The target was HspQ, a heat shock protein from Alphaproteobacteria.

Target sequence: MQFSETKFYIGQIINHKRFNYRGVIIDVDLSYSGTEEWYLKMAKSKPSKEQPWYYVIVNNSEIETYVAESNINIDRTGLPINHPQIYTYFDDLTSEGYILKNNNLT

The binder was a nanobody, starting from: QVQLVETGGGLVQAGGSLRLSCAASGNTSTIFETGWYRQAPGKQRELVAAILFYGLTDYADSVQGRFTISRDNAKNAVYLQMNSLTPEDTAVYFCNALKLGTLRKGDDGDYWGQGTQVTVSS

Predicted starting complex, target first:
């Protein structure tokens, strides 16, 4: 209802619906928490700010992006994410996604 | 840091074509979007075309169907093929790169080349 109503979780592997890239969630805001300038410049489809927005490191890149819940699905491949920062955030890949490392991410 | 160098500008007659090149050097691995902007004398800089790391392209209405943006990842280069040029395309053309690194550490940025002049004579 009103608390932690997120569809996805930190460490979950996801797929972007429109651009079909894979990534792993490293953090979440319960609503859009970026600047208006960033939204106008970067959020091409103009998804609602009043939904969860996820920080995602993108497979086969060095990119971190910020995506609306409405734009992503669960990844169906189960394959690892290739990103140089993967083990900055996570320890291991399991059947349920990556396990968040909790000792040095700030 | 990212350095951008534009080449390929020059003088061309109306109806002609030019190909601009933008070579990127430095820390280019987190470039999210590369694009071409132009600025005519007395006017604001405007977007011409952009290409995102996942391949989506965007064009200004005034150049749609005449200009094509492309990328060569091996050379870290982005190109603008400009066909059917008119005097209204006369401007300084700038390459721009948007970098998205680790957002929560402020590792994002907006980088510009020095520009290359395109002059289309009637």
């Amino acid at each position: 209802m009103q608390f932690s109503e997120t569809k996805f979780y930190i460490g979950q592997i996801i797929n972007h619906k429109r651009f079909n890239y894979r990534g792993v969630i490293i953090d979440v805001d319960l609503s859009y928490s970026g600047t208006e300038e960033w939204y106008l410049k970067m959020a091409k489809s103009k998804p609602s700010k009043e939904q969860p927005w996820y920080y995602v490191i993108v497979n086969n890149s060095e990119i971190e992006t910020y995506v609306a819940e409405s734009n992503i699905n669960i990844d169906r491949t189960g394959l690892p994410i290739n990103h140089p920062q993967i083990y900055t955030y996570f320890d291991d890949l399991t059947s349920e996604g990556y396990i968040l490392k909790n000792n040095n991410l700030t | 840091q990212v350095q951008l160098v534009e080449t390929g500008g020059g003088l061309v007659q109306a109806g002609g074509s030019l190909r601009l090149s933008c070579a990127a050097s430095g820390n280019t691995s987190t470039i999210f979007e590369t694009g071409w902007y132009r600025q005519a004398p007395g006017k604001q800089r405007e977007l011409v075309a952009a290409i995102l790391f996942y391949g989506l392209t965007d064009y200004a209405d005034s150049v749609q169907g005449r200009f094509t943006i492309s990328r060569d990842n091996a050379k870290n280069a982005v190109y603008l093929q400009m066909n059917s040029l008119t005097p209204e395309d006369t401007a300084v053309y700038f390459c721009n790169a948007l970098k998205l690194g680790t957002l929560r550490k402020g590792d994002d940025g907006d980088y510009w080349g020095q520009g290359t002049q395109v002059t289309v004579s009637s």

The site on HspQ combined aromatic and aliphatic residues, including F19, Y21, W38, M42, Y55 and I63, with charged ones such as D27, K44, E62 and E64. Numbering is sequential along each chain and follows no antibody scheme. All structures and binding outcomes here were computed rather than measured. Each step changed the best binder so far, called the template.

The first step changed Y to N at position 54 in CDR2 and D to S at position 110 in CDR3. Y54 had rested against target F19 and Y21, and D110 had formed a salt bridge with target K41. The variant was predicted to bind more strongly and became the template. N54 hydrogen-bonded to the backbone of F19, S110 still touched K41, and binder F32 and F53 reached F19 and Y21, respectively. The smaller residue at 54 may have let these rings settle closer, though either change could have been responsible.

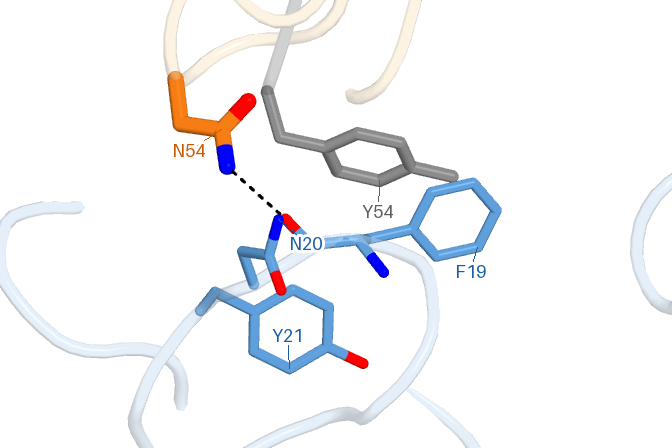
Y to N at 54 beside target F19, N20 and Y21, with the old side chain gray, the new one orange and target residues blue. Only one of the repeated predictions is pictured each time, with dashes for its possible hydrogen bonds; a bond that most other predictions lack is treated as absent in the text.

The next step changed F to V at position 53 and L to V at 56, both in CDR2. F53 had contacted target Y21, V58, S61 and I63, and L56 target F19. The pair rendered the binder far less potent in prediction. No reliable binding arrangement emerged, perhaps because valine was too short to cover this largely hydrophobic patch.

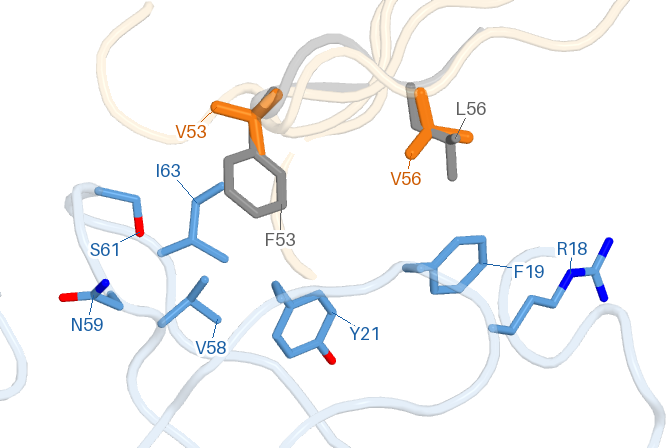
F to V at 53 and L to V at 56, overlaid on the template's pose near target F19, Y21, V58 and I63.

Step three changed L to E at position 52 in CDR2 and L to S at 98 in CDR3. These leucines had touched target F19 and M42, respectively. If tested, the variant was expected to come out behind the template. Both contacts persisted, and binder N96 gained a hydrogen bond to target K41, but polar side chains probably made poorer partners for two nonpolar ones.

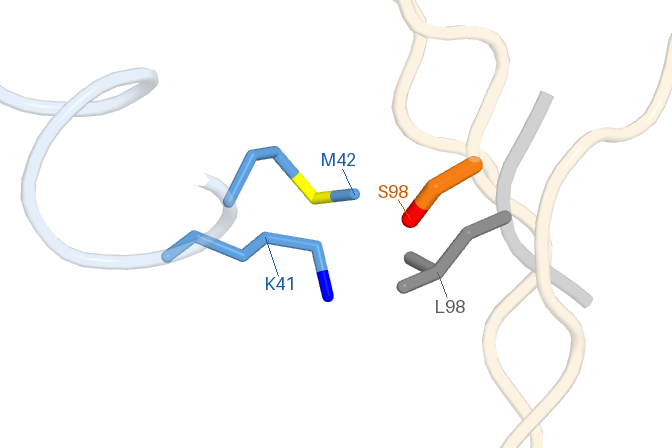
L to S at 98 beside target K41 and M42.

Step four changed L to G at position 52 and L to I at 100 in CDR3. L52 had touched target F19, and L100 target M42, I63 and T65. The computed effect on binding was roughly neutral, and the template stayed. G52 lost F19 and I100 lost I63, while binder N54 hydrogen-bonded to the backbone of target N20 and binder D108 reached M42. Gains and losses may have balanced.

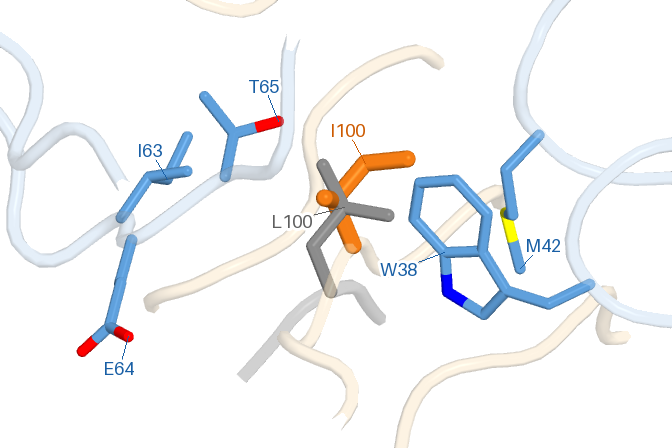
L to I at 100 beside target M42, I63 and T65.

Next came N to R at position 54 and R to F at 104 in CDR3. N54 had bonded to the target's F19 backbone, while R104 had lain against target I26 and Y55 and paired with E64. These changes were predicted to be highly detrimental. The binder could not be placed with confidence, possibly because a short polar contact and a salt bridge were disrupted together.

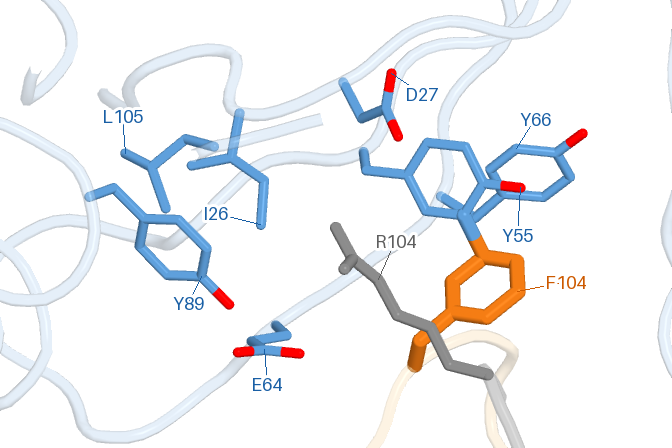
R to F at 104 near target I26, D27, Y55 and E64.

Step six changed I to V at position 31 in CDR1 and N to G at 54. I31 had only grazed target I63, whereas N54 had held the backbone of target F19. The substitutions sharply reduced predicted affinity, leaving no dependable pose. Glycine's inability to make the side-chain hydrogen bond was a plausible cause, but the valine could not be excluded.

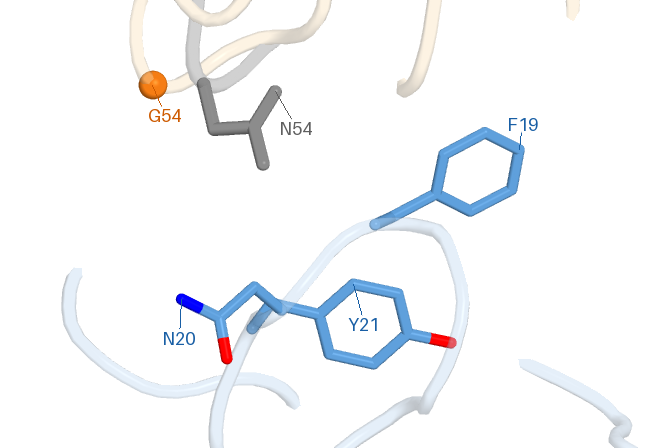
N to G at 54 beside target F19, N20 and Y21.

Step seven changed T to V at position 30 in CDR1 and F to I at 53. T30 had touched target E62, and F53 the patch around target Y21 and V58. Much weaker binding than the template's was predicted, with an uncertain pose. Isoleucine preserved hydrophobicity, so the ring's shape may have mattered, as may threonine's hydroxyl beside an acidic residue.

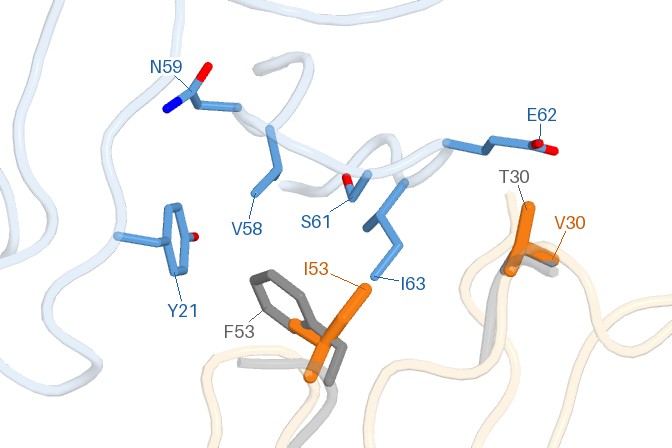
T to V at 30 and F to I at 53, overlaid on the template's pose near target Y21, V58, E62 and I63.

Step eight changed R to F at position 104 and D to K at 108, both in CDR3. R104 had contacted target I26, Y55 and E64, and D108 had brushed target W38. This left the binder far less potent in the model, without a trustworthy pose. Both variants carrying F104 had now fared badly, suggesting that a ring could not replace arginine near acidic partners.

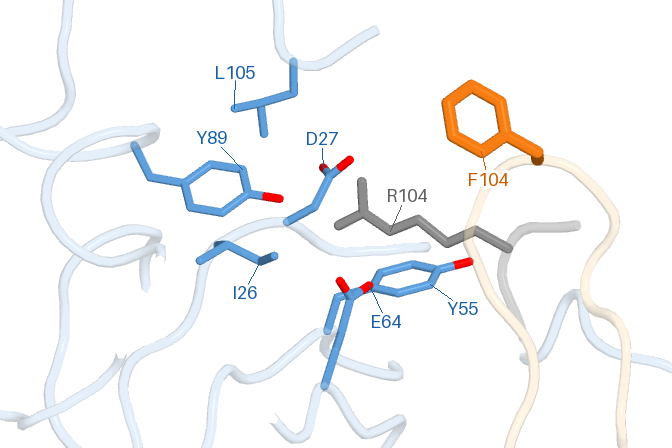
R to F at 104, overlaid on the template's pose near target D27, Y55 and E64.

Step nine changed F to I at position 32 in CDR1 and L to V at 98. F32 had nestled among target F19, Y21 and I63, and L98 against target M42. In a test, the variant was expected to fall far behind the template. Its contacts could not be assigned, but the smaller, beta-branched side chains may have left gaps.

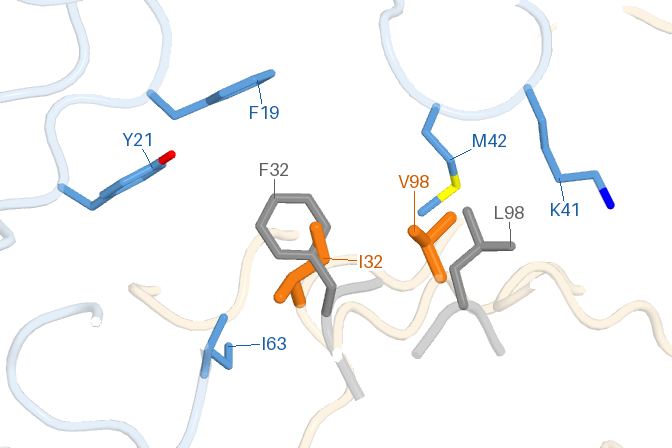
F to I at 32 and L to V at 98 near target F19, Y21, M42 and I63.

Step ten changed F to L at position 32 and R to L at 104. F32 had touched target F19, Y21 and I63, and R104 target I26, Y55 and E64. The modelled effect was a reduction in binding. The binder shifted: L32 moved to target W38, M42 and T65, L104 found no stable partner, and N54 lost its hydrogen bond. The original residues probably helped fix the binder's orientation.

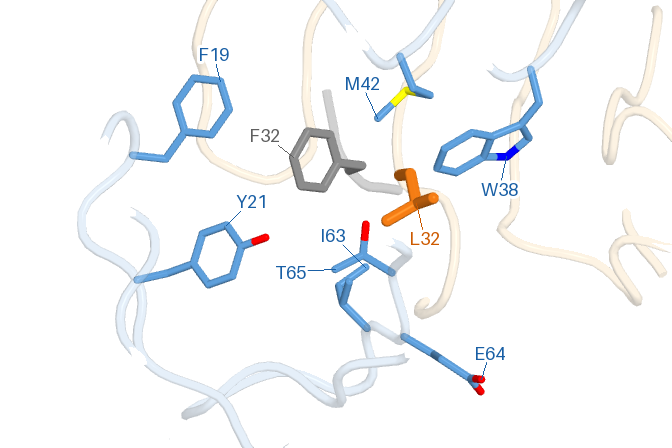
F to L at 32 with target F19, Y21, W38, M42 and T65.

Then came F to G at position 53 and R to K at 104. F53 had covered target Y21, V58, S61 and I63, and R104 had paired with target E64. The combination was predicted to be very harmful and gave no credible pose. Lysine kept the charge, which made the missing ring a likely cause, although arginine's shape might also have counted.

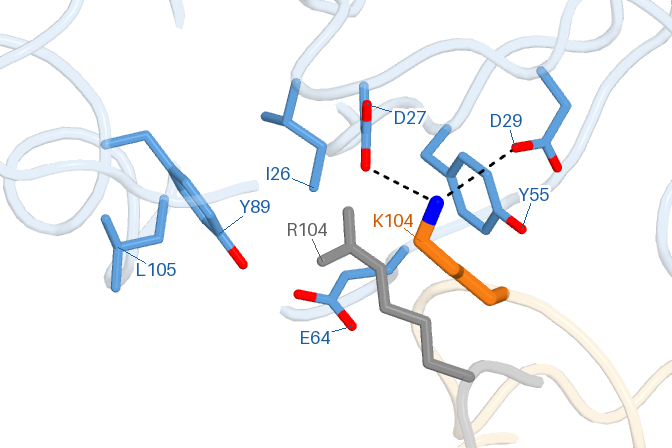
R to K at 104 near target D27, Y55 and E64.

Step twelve changed K to A at position 99 and T to G at 102, both in CDR3. Neither old residue had made lasting contact with the target. The substitutions greatly enhanced predicted affinity, and this variant became the template. A99 still made no steady contact and G102 only grazed target E64, but binder L100 formed a backbone-to-backbone hydrogen bond with E64. Binder F32 gained target T65, and binder L103 gained target Y55. Meanwhile, L100 left target M42 and T65, and R104 lost its E64 salt bridge. The benefit was probably indirect, with one or both changes allowing the loop to lie differently along the target's strand.

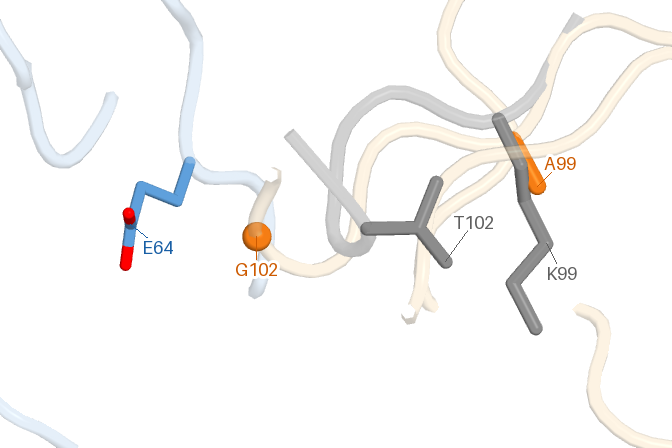
K to A at 99 and T to G at 102 with target E64, the earlier binder overlaid on the variant's pose.

Step thirteen changed N to I at position 54 and L to F at 103 in CDR3. N54 had bonded to the target's F19 backbone, and L103 had sat among target W38, Y55 and Y66. The variant was predicted to bind far more weakly than the new template. I54 touched F19 without a hydrogen bond, and F103 had no consistent contact, perhaps being too bulky for leucine's place.

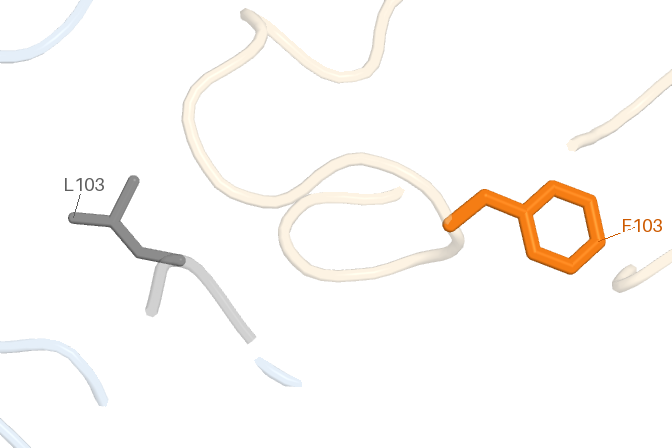
L to F at 103, the template overlaid on the variant's pose, with no target residue close enough to draw.

Step fourteen changed N to D at position 54 and G to Y at 102. N54 had held the target's F19 backbone, and G102 had skimmed target E64. The changes made the modelled binder much less potent, with no reliable placement. Aspartate lacks asparagine's hydrogen-bond donor, and tyrosine may have distorted the loop.

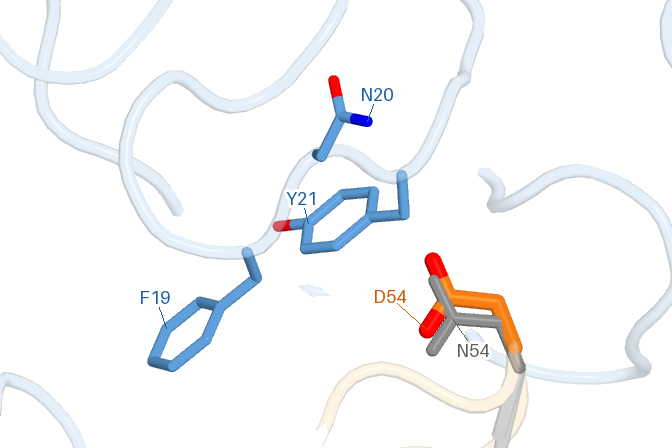
N to D at 54 beside target F19, N20 and Y21.

Step fifteen changed T to R at position 30 and G to D at 102. T30 had rested on target E62, with G102 just reaching target E64. If tested, this variant was expected to trail the template by a wide margin. R30 still touched E62, but D102 placed a negative charge near E64, and binder R104 lost contact with target D27. Repulsion was a likely contributor.

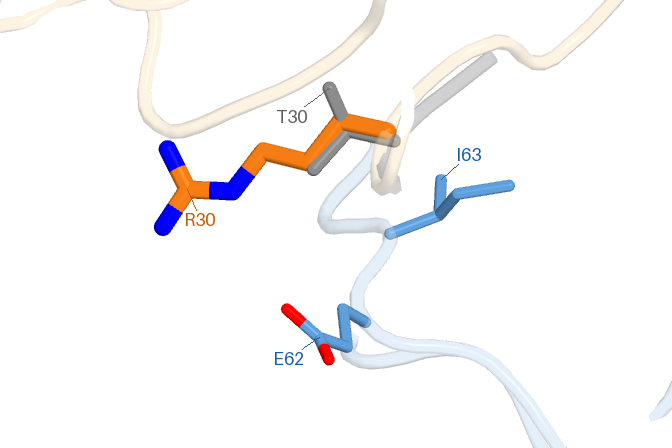
T to R at 30 beside target E62 and I63.

Step sixteen changed E to T at position 33 in CDR1 and G to Y at 102. E33 had formed a salt bridge with target K44, and G102 had lightly touched target E64. The computed effect was a large reduction in binding. T33 lost K44, Y102 hydrogen-bonded to target Q85, and binder L103 traded target W38 and Y55 for E64 and T65. The new contacts apparently could not repay the lost charge pair and aromatic packing.

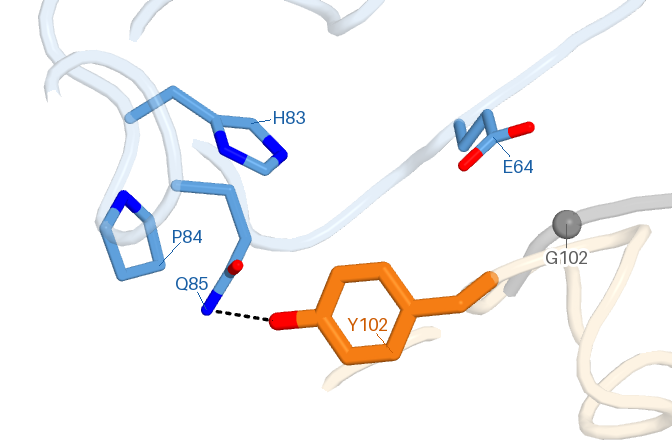
G to Y at 102 with target E64, H83, P84 and Q85.

Step seventeen changed E to Q at position 33 and D to F at 108. E33 had paired with target K44, and D108 had hydrogen-bonded to target W38. Together the changes were predicted to be detrimental. Q33 made a hydrogen bond to K44, F108 lay against target E37 and W38, and binder F32 lost target T65. Added packing probably failed to offset the weakened polar interactions.

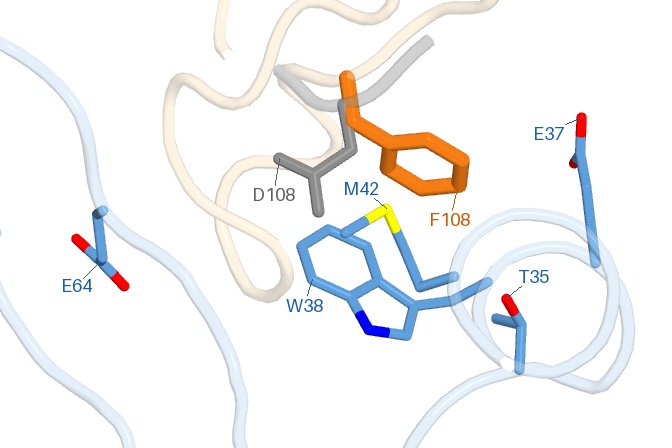
D to F at 108 near target E37, W38 and M42.

The best design was the template from step twelve, carrying N54, A99, G102 and S110. It had a confidently modelled interface and was predicted to bind far better than the starting nanobody.

Final sequence: QVQLVETGGGLVQAGGSLRLSCAASGNTSTIFETGWYRQAPGKQRELVAAILFNGLTDYADSVQGRFTISRDNAKNAVYLQMNSLTPEDTAVYFCNALALGGLRKGDDGSYWGQGTQVTVSS

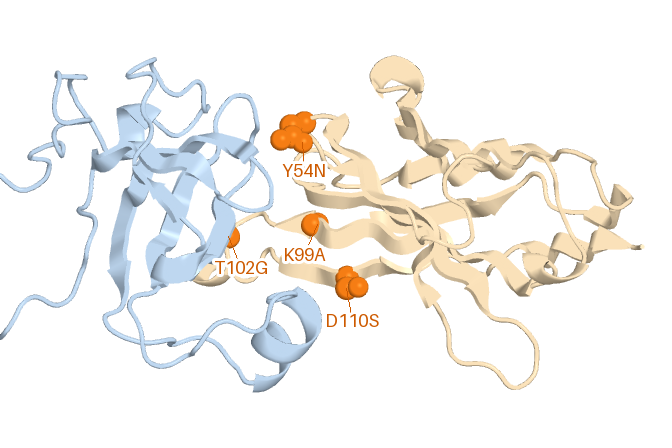
The whole final complex, with the target pale blue, the binder pale orange and side chains that differ from the start as orange spheres.

Because changes came in pairs, the preferences at single positions remained inferences. The predictions favored aromatic rings at binder positions 32 and 53 against the target's F19, Y21 and I63 patch, with leucines at 98 for target M42 and at 103 for target W38, Y55 and Y66. Around this core they favored matched polar partners: binder N54 for the target's F19 backbone, E33 for target K44, R104 for target D27 and D108 for target W38. They also favored small residues at 99 and 102, which accompanied backbone pairing between binder L100 and target E64. They argued against shrinking the rings, making the contacting leucines polar, removing the paired charges, or putting bulk or negative charge at binder position 102.